# Nanobody contacts on a bacterial DUF2283 protein

The surface covered by the nanobody consisted of several strands and connecting loops of a bacterial DUF2283 domain-containing protein. It was rich in acidic side chains, interspersed with small polar, aromatic and aliphatic ones.

Target sequence: MRLSYHADTDSLYIHLVERPGTEAQEVAPGIVVDFDDSGKPVGIDIDHAQSVLDLTTLEAESLPLKVSTA

Starting nanobody: QVQLVESGGGVVQPGRSLRLSCAASGSISNIANEGWYRQAPGKQRELVASISSRRNLTNYADSVKGRFTISRDNSKNTMYLQMNSLKPEDTAVYYCYALVKIYSYGYYYSYERYWGQGTQVTVSS

The two are predicted to dock like this:
Amino acid sequence: MRLSYHADTDSLYIHLVERPGTEAQEVAPGIVVDFDDSGKPVGIDIDHAQSVLDLTTLEAESLPLKVSTA
Amino acid sequence: QVQLVESGGGVVQPGRSLRLSCAASGSISNIANEGWYRQAPGKQRELVASISSRRNLTNYADSVKGRFTISRDNSKNTMYLQMNSLKPEDTAVYYCYALVKIYSYGYYYSYERYWGQGTQVTVSS
């Protein structure tokens, strides 16, 4: 899962899987879900990210994957 | 970059029909989803109907299911809302709406939102 911030539009994109989206639906004001051809979600776009999110930190807890360390 | 112009609003008696139109112009090739919202006096704006650009997947508010039909004519870049069996509670300003996709590198997507100026629909006896 990958996060991308787009400063031009002040939006945060959450990549659920690395596949192209072919359809979009705004599920709440400022929140769009992208779907593939099978109707499965592939990404989430959050508009006005600096006003609705805390972008000064990012924490992930209890994810079922290994975090690489140096 | 997208302009939306509504038409077709008016005053009608209960049980009658109206058809709203929304003509789109400008950078319309990137419209991903479009639809209609309405706002009655003293109420919050609510979704009425939407239609996706690629597969024409429709969504309706429960209050209008079976009475309203959204459609699109791509040759005219115009979206329609057919409103049948109108009720006094359908009285509102109706806004057309477009969700426009913006590409970035890779599979990163962001969206801009465009609204029409609104058209009044009044249902009264």

All structures and outcomes were computed, and none was tested experimentally. Numbering ran sequentially along each chain, without an antibody scheme. Each variant carried mutations in the nanobody and was compared with the reference, the best design up to that point.

## The acidic strand and the CDR3 contacts

The binder with arginine 55 to lysine and isoleucine 102 to valine was predicted to be comparable to the reference, which was retained. Lys55 preserved the positive charge and the backbone hydrogen bond to target Glu23, and rested against target Asp37 instead of bonding to its backbone. Ile102 had only grazed target Thr9, so valine had little to lose.

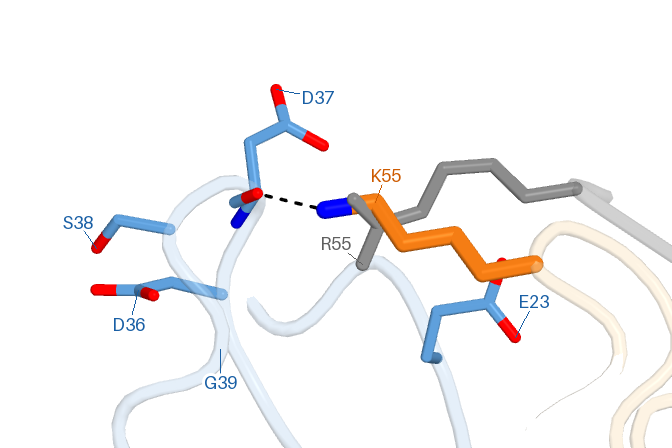
Arginine 55 to lysine near target Glu23 and Asp37, with the old side chain gray, the new one orange and target residues blue. In every panel, a dashed line is a polar contact in that particular model; the text follows the consensus of the predictions, so the two can differ.

The model suggested that tyrosine 97 to serine with isoleucine 102 to tyrosine lowered affinity. Tyr97 had lain against target Glu26 and hydrogen-bonded to it, a reach that serine probably lacked. The variant could not be placed reliably, however, and either mutation might have been responsible.

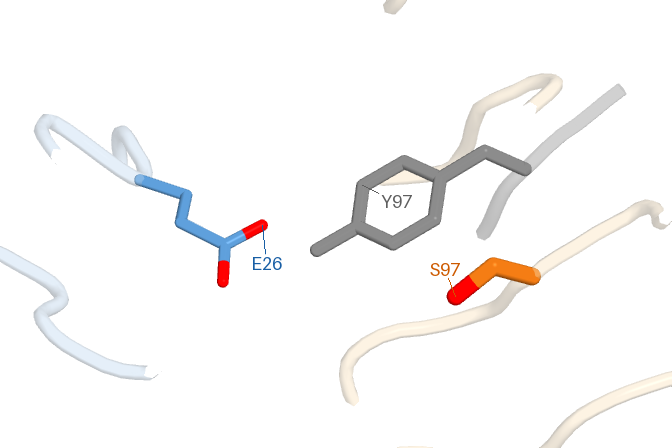
Tyrosine 97 to serine beside target Glu26.

For leucine 99 to proline with tyrosine 109 to tryptophan, binding was expected to be weaker than the reference's. Leu99 had covered target Val32, and Tyr109 had met target Tyr13 and Asp34. No dependable arrangement emerged; proline may have distorted the base of CDR3, or the larger ring may have fitted poorly.

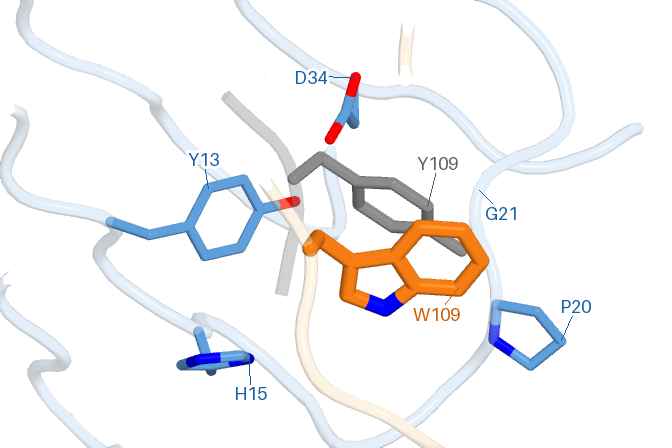
Tyrosine 109 to tryptophan near target Tyr13, Gly21 and Asp34.

Tyrosine 107 to tryptophan was examined with tyrosine 108 to aspartate. Predicted binding was essentially unaffected, and neither was kept. The ring at 107 shifted from target Pro20 to Glu18. Asp108 still touched target His6 and gave up Ser4, but its hydrogen bond to target His15 perhaps compensated.

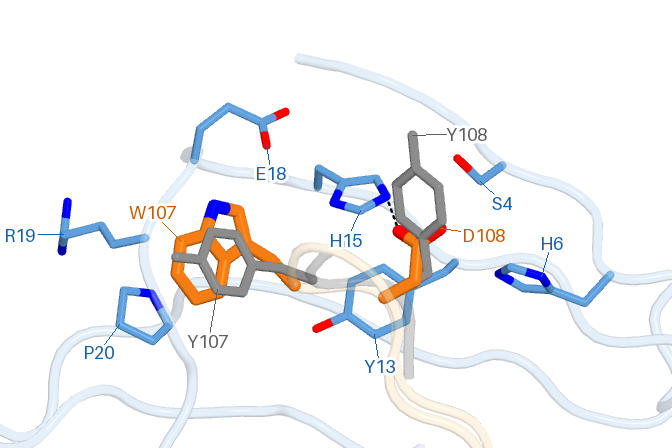
Tyrosine 108 to aspartate and tyrosine 107 to tryptophan near target His6, His15, Glu18 and Pro20.

## The strand around target Gln25 and Glu26

Serine 50 to asparagine with lysine 101 to arginine raised predicted affinity, and this variant became the reference. Ser50 in CDR2 had lacked a steady partner, whereas the longer amide hydrogen-bonded to target Gln25 and the Glu26 backbone. In CDR3, Lys101 had merely brushed target Gly21; arginine bonded to that backbone and formed a salt bridge with target Asp34. Both plausibly contributed.

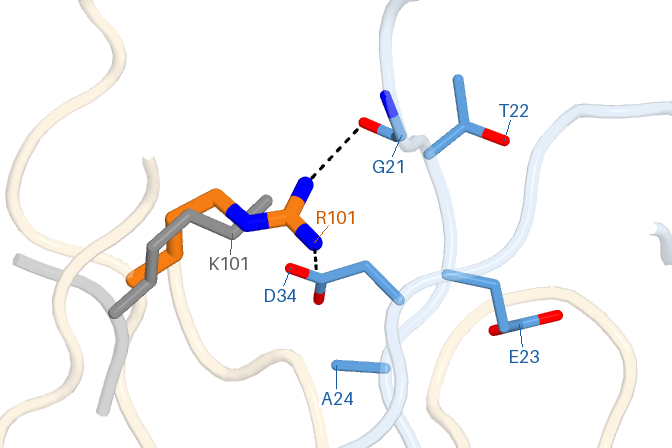
Lysine 101 to arginine near target Gly21 and Asp34.

The binder with leucine 57 to glutamate and arginine 113 to threonine was predicted to be far weaker. Leu57 had bonded through its backbone to target Gln25, and Arg113 had paired with target Glu26. The new complex was too uncertain to interpret, but adding an acid while removing a base probably suited this acidic surface badly.

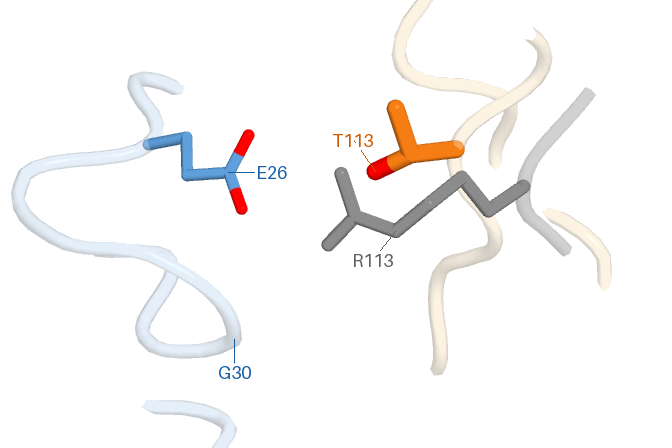
Arginine 113 to threonine near target Glu26 and Gly30.

## The sheet beneath CDR3

The model suggested that tyrosine 108 to isoleucine with serine 110 to aspartate increased affinity, and both were carried forward. Tyr108 had contacted target His6, Ser11 and Tyr13; isoleucine settled over Ser4, Tyr13 and His15. Ser110 had scarcely reached target Thr9, whereas aspartate hydrogen-bonded to target Thr9 and Ser11 and touched His6. These hydroxyl partners apparently offset the nearby negative charge of target Asp45.

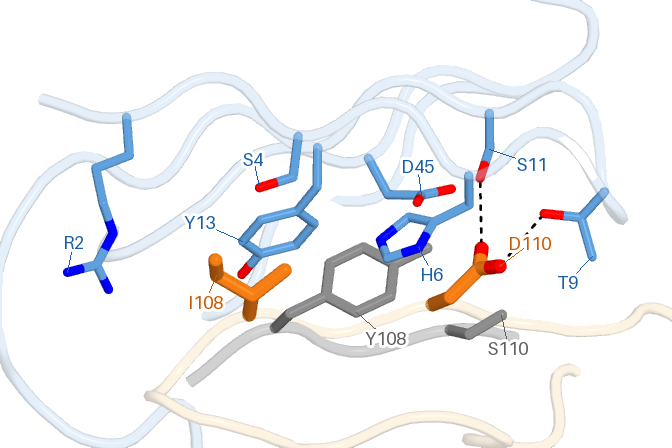
Tyrosine 108 to isoleucine and serine 110 to aspartate near target Ser4, Thr9, Ser11 and Tyr13.

For leucine 99 to proline with tyrosine 109 to phenylalanine, we expected much weaker binding than the reference's. No trustworthy complex was obtained. Proline replaced the leucine over target Val32, while phenylalanine lacked the hydroxyl that probably let Tyr109 bond to the target Gly21 backbone. Their effects could not be separated.

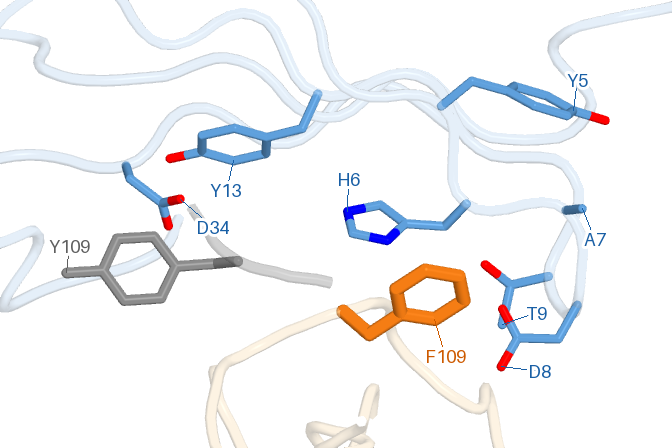
Tyrosine 109 to phenylalanine, superimposed on the earlier pose, near target His6, Tyr13 and Asp34.

Tyrosine 107 to tryptophan was then examined with aspartate 110 to threonine, and predicted binding was diminished. Tryptophan kept the contacts with target Glu18, Arg19 and Pro20, but Thr110 lost the hydrogen bonds to target Thr9 and Ser11. This pointed to position 110 as the likelier cause, although no variant isolated it.

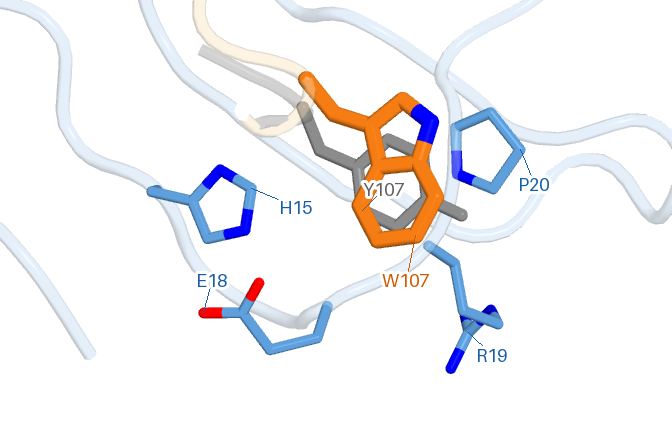
Tyrosine 107 to tryptophan beside target Glu18, Arg19 and Pro20.

With aspartate 110 to tyrosine and tyrosine 111 to tryptophan, predicted affinity fell sharply. Asp110 had bonded to target Thr9 and Ser11, while Tyr111 had nestled among target Ala24, Val32, Asp34 and Asp45, hydrogen-bonding to Asp34. Enlarging both neighbors may have crowded the site, though the variant's placement remained unresolved.

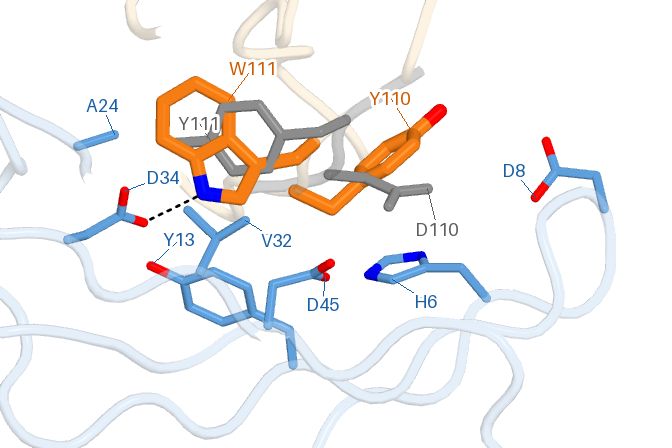
Tyrosine 111 to tryptophan and aspartate 110 to tyrosine near target His6, Val32, Asp34 and Asp45.

The binder with arginine 54 to serine and tyrosine 109 to alanine was predicted to be far weaker, and its orientation was uncertain. Arg54 in CDR2 had lain along target Glu23, and Tyr109 had spanned target Tyr13 and Gly21. Shortening both presumably removed support from separate parts of the interface.

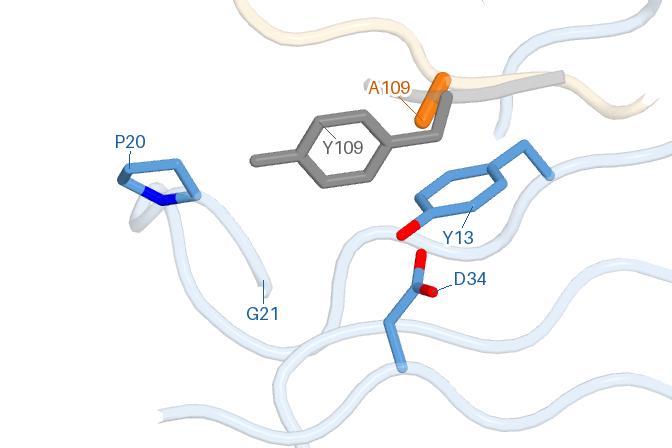
Tyrosine 109 to alanine near target Tyr13 and Gly21.

## The CDR2 edge

The model suggested that isoleucine 51 to valine with serine 52 to aspartate left affinity much lower. Ile51 had only skimmed target Gln25, but Ser52 had hydrogen-bonded to target Glu23. Repulsion between carboxylates was a plausible explanation, although there was no reliable structure to support it.

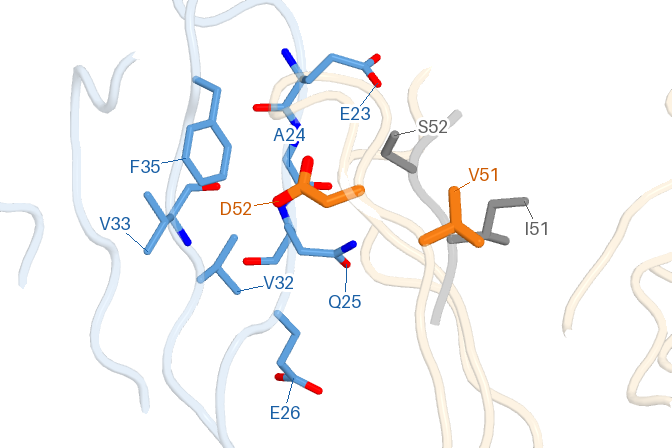
Serine 52 to aspartate and isoleucine 51 to valine, superimposed on the earlier pose, near target Glu23 and Gln25.

For glutamate 34 to methionine with leucine 57 to methionine, binding was expected to be stronger, and the variant became the reference. Met57 kept the backbone bond to target Gln25, and its flexible side chain reached target Glu23 and Phe35. Nanobody position 34 in CDR1 made no steady contact before or after, though removing its negative charge might have helped indirectly.

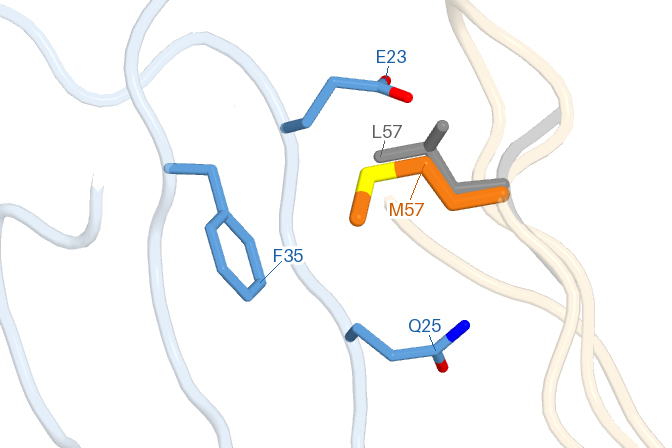
Leucine 57 to methionine near target Glu23, Gln25 and Phe35.

## The loop at target Pro20 and the surrounding strands

Tyrosine 107 to glutamate was examined with tyrosine 109 to phenylalanine. Predicted binding was greatly diminished. Glu107 left target Glu18, Arg19 and Pro20 and only grazed Arg2, while Phe109 moved from target Tyr13 and Gly21 to His6. Nanobody Arg101 also lost target Gly21 and Asp34, suggesting a wider rearrangement of CDR3.

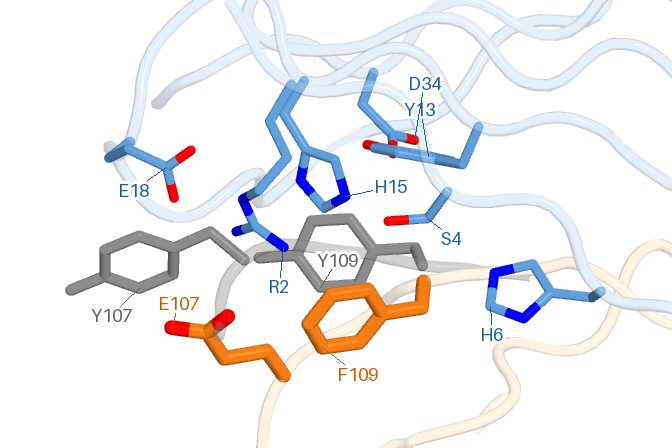
Tyrosine 109 to phenylalanine and tyrosine 107 to glutamate near target Arg2, His6, Tyr13 and Glu18.

Tyrosine 107 to serine with tyrosine 109 to serine sent predicted affinity steeply down. Ser107 made no lasting contact, Ser109 only brushed target His6, Tyr13 and Asp34, and nanobody Arg101 lost its bond to target Gly21. A hydroxyl without the ring apparently could not reach or cover the same surface.

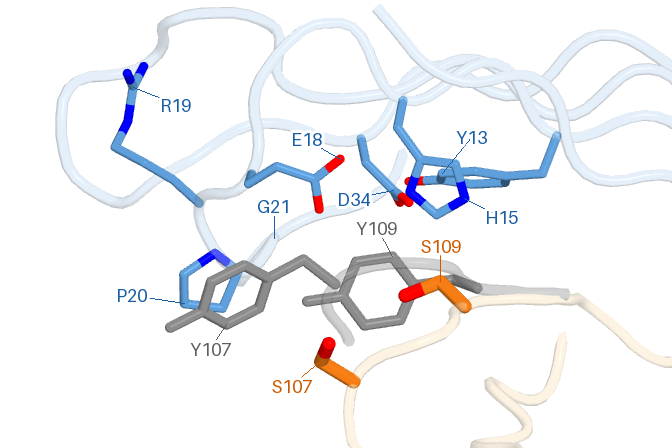
Tyrosines 109 and 107 to serine near target Tyr13, Glu18, Pro20 and Gly21.

The binder with leucine 99 to tryptophan and glycine 106 to aspartate was predicted to match the reference, which was retained. Trp99 kept target Val32, extended to Gly30 and Asp47, and hydrogen-bonded to Glu26. Asp106 added a salt bridge to the existing backbone bond with target Arg2. These gains may have been cancelled by its proximity to target Glu18 and the loss of nanobody Arg113's bridge to target Asp47.

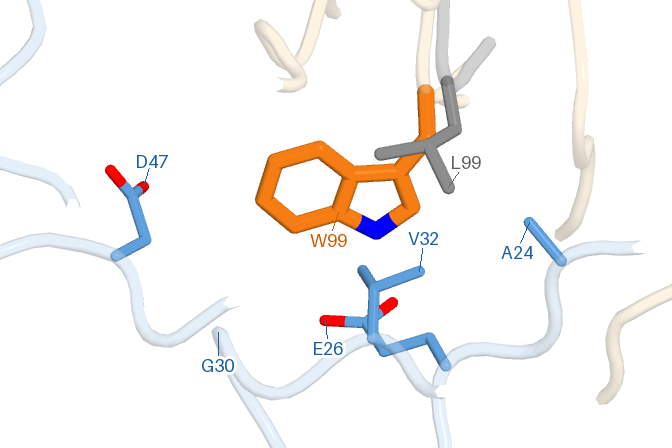
Leucine 99 to tryptophan near target Glu26, Gly30, Val32 and Asp47.

The model suggested that asparagine 33 to serine with serine 53 to proline reduced affinity. Ser33 in CDR1 still bonded to target Gln25, but no longer lay against it or bonded to the target Ala24 backbone. Pro53 met target Glu23 more fully than serine had. The shorter reach at 33 or a stiffened CDR2 could have explained the decline.

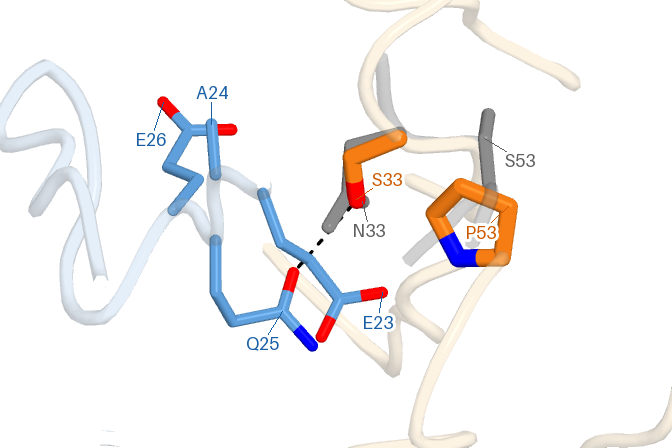
Asparagine 33 to serine and serine 53 to proline near target Glu23, Ala24 and Gln25.

For tyrosine 107 to glycine with tyrosine 109 to arginine, we expected far weaker binding. Gly107 lost the target loop, and Arg109 exchanged target Tyr13 and Gly21 for a backbone bond to His6. Nanobody Arg101 and Gly106 also lost their bonds to the target, so added positive charge did not appear to compensate for the missing rings.

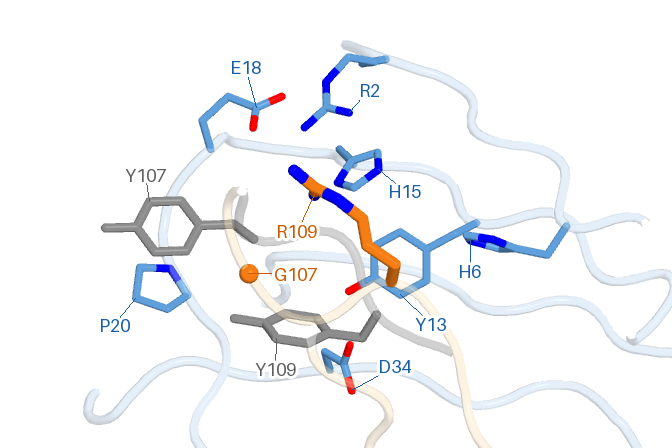
Tyrosine 109 to arginine and tyrosine 107 to glycine near target His6, Tyr13, Glu18 and Pro20.

## The interface as a whole

The best design combined Met34, Asn50, Met57, Arg101, Ile108 and Asp110. It was predicted to bind far better than the starting nanobody, although its modelled interface was only moderately confident.

Final nanobody: QVQLVESGGGVVQPGRSLRLSCAASGSISNIANMGWYRQAPGKQRELVANISSRRNMTNYADSVKGRFTISRDNSKNTMYLQMNSLKPEDTAVYYCYALVRIYSYGYIYDYERYWGQGTQVTVSS

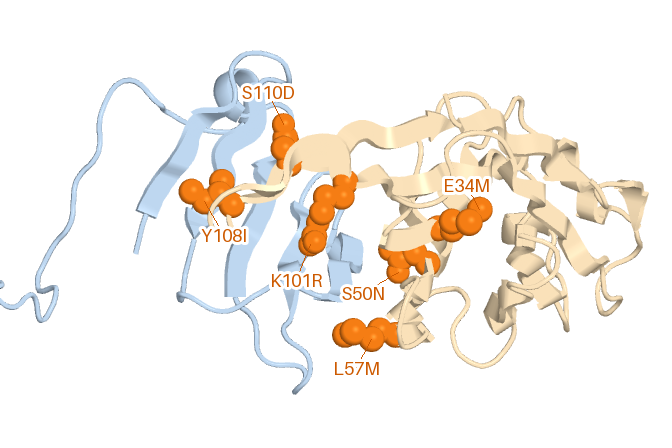
The final complex, with the target pale blue, the binder pale orange and side chains differing from the start as orange spheres.

Because mutations came in pairs, preferences at individual positions remained inferences. Along target Glu23 to Glu26, the predictions favored neutral hydrogen-bonding groups at nanobody positions 33, 50, 52 and 97, with methionine at 57 reaching target Phe35. They favored basic residues facing the acids: positions 54 and 55 near target Asp37, Arg101 at target Asp34, and Arg113 at target Glu26 and Asp47.

Within CDR3, they favored an aromatic ring at 107 against the target Pro20 loop, isoleucine at 108 over the sheet, and tyrosines at 109 and 111 that combined surface coverage with hydrogen bonding. Leucine or tryptophan at 99 covered target Val32, and aspartate at 110 suited the hydroxyls of target Thr9 and Ser11. The changes to avoid, on these predictions, were replacing Tyr109, removing the ring at 107, enlarging 110 and 111 together, introducing proline at 99, and placing acids at 52 or 57 beside target Glu23.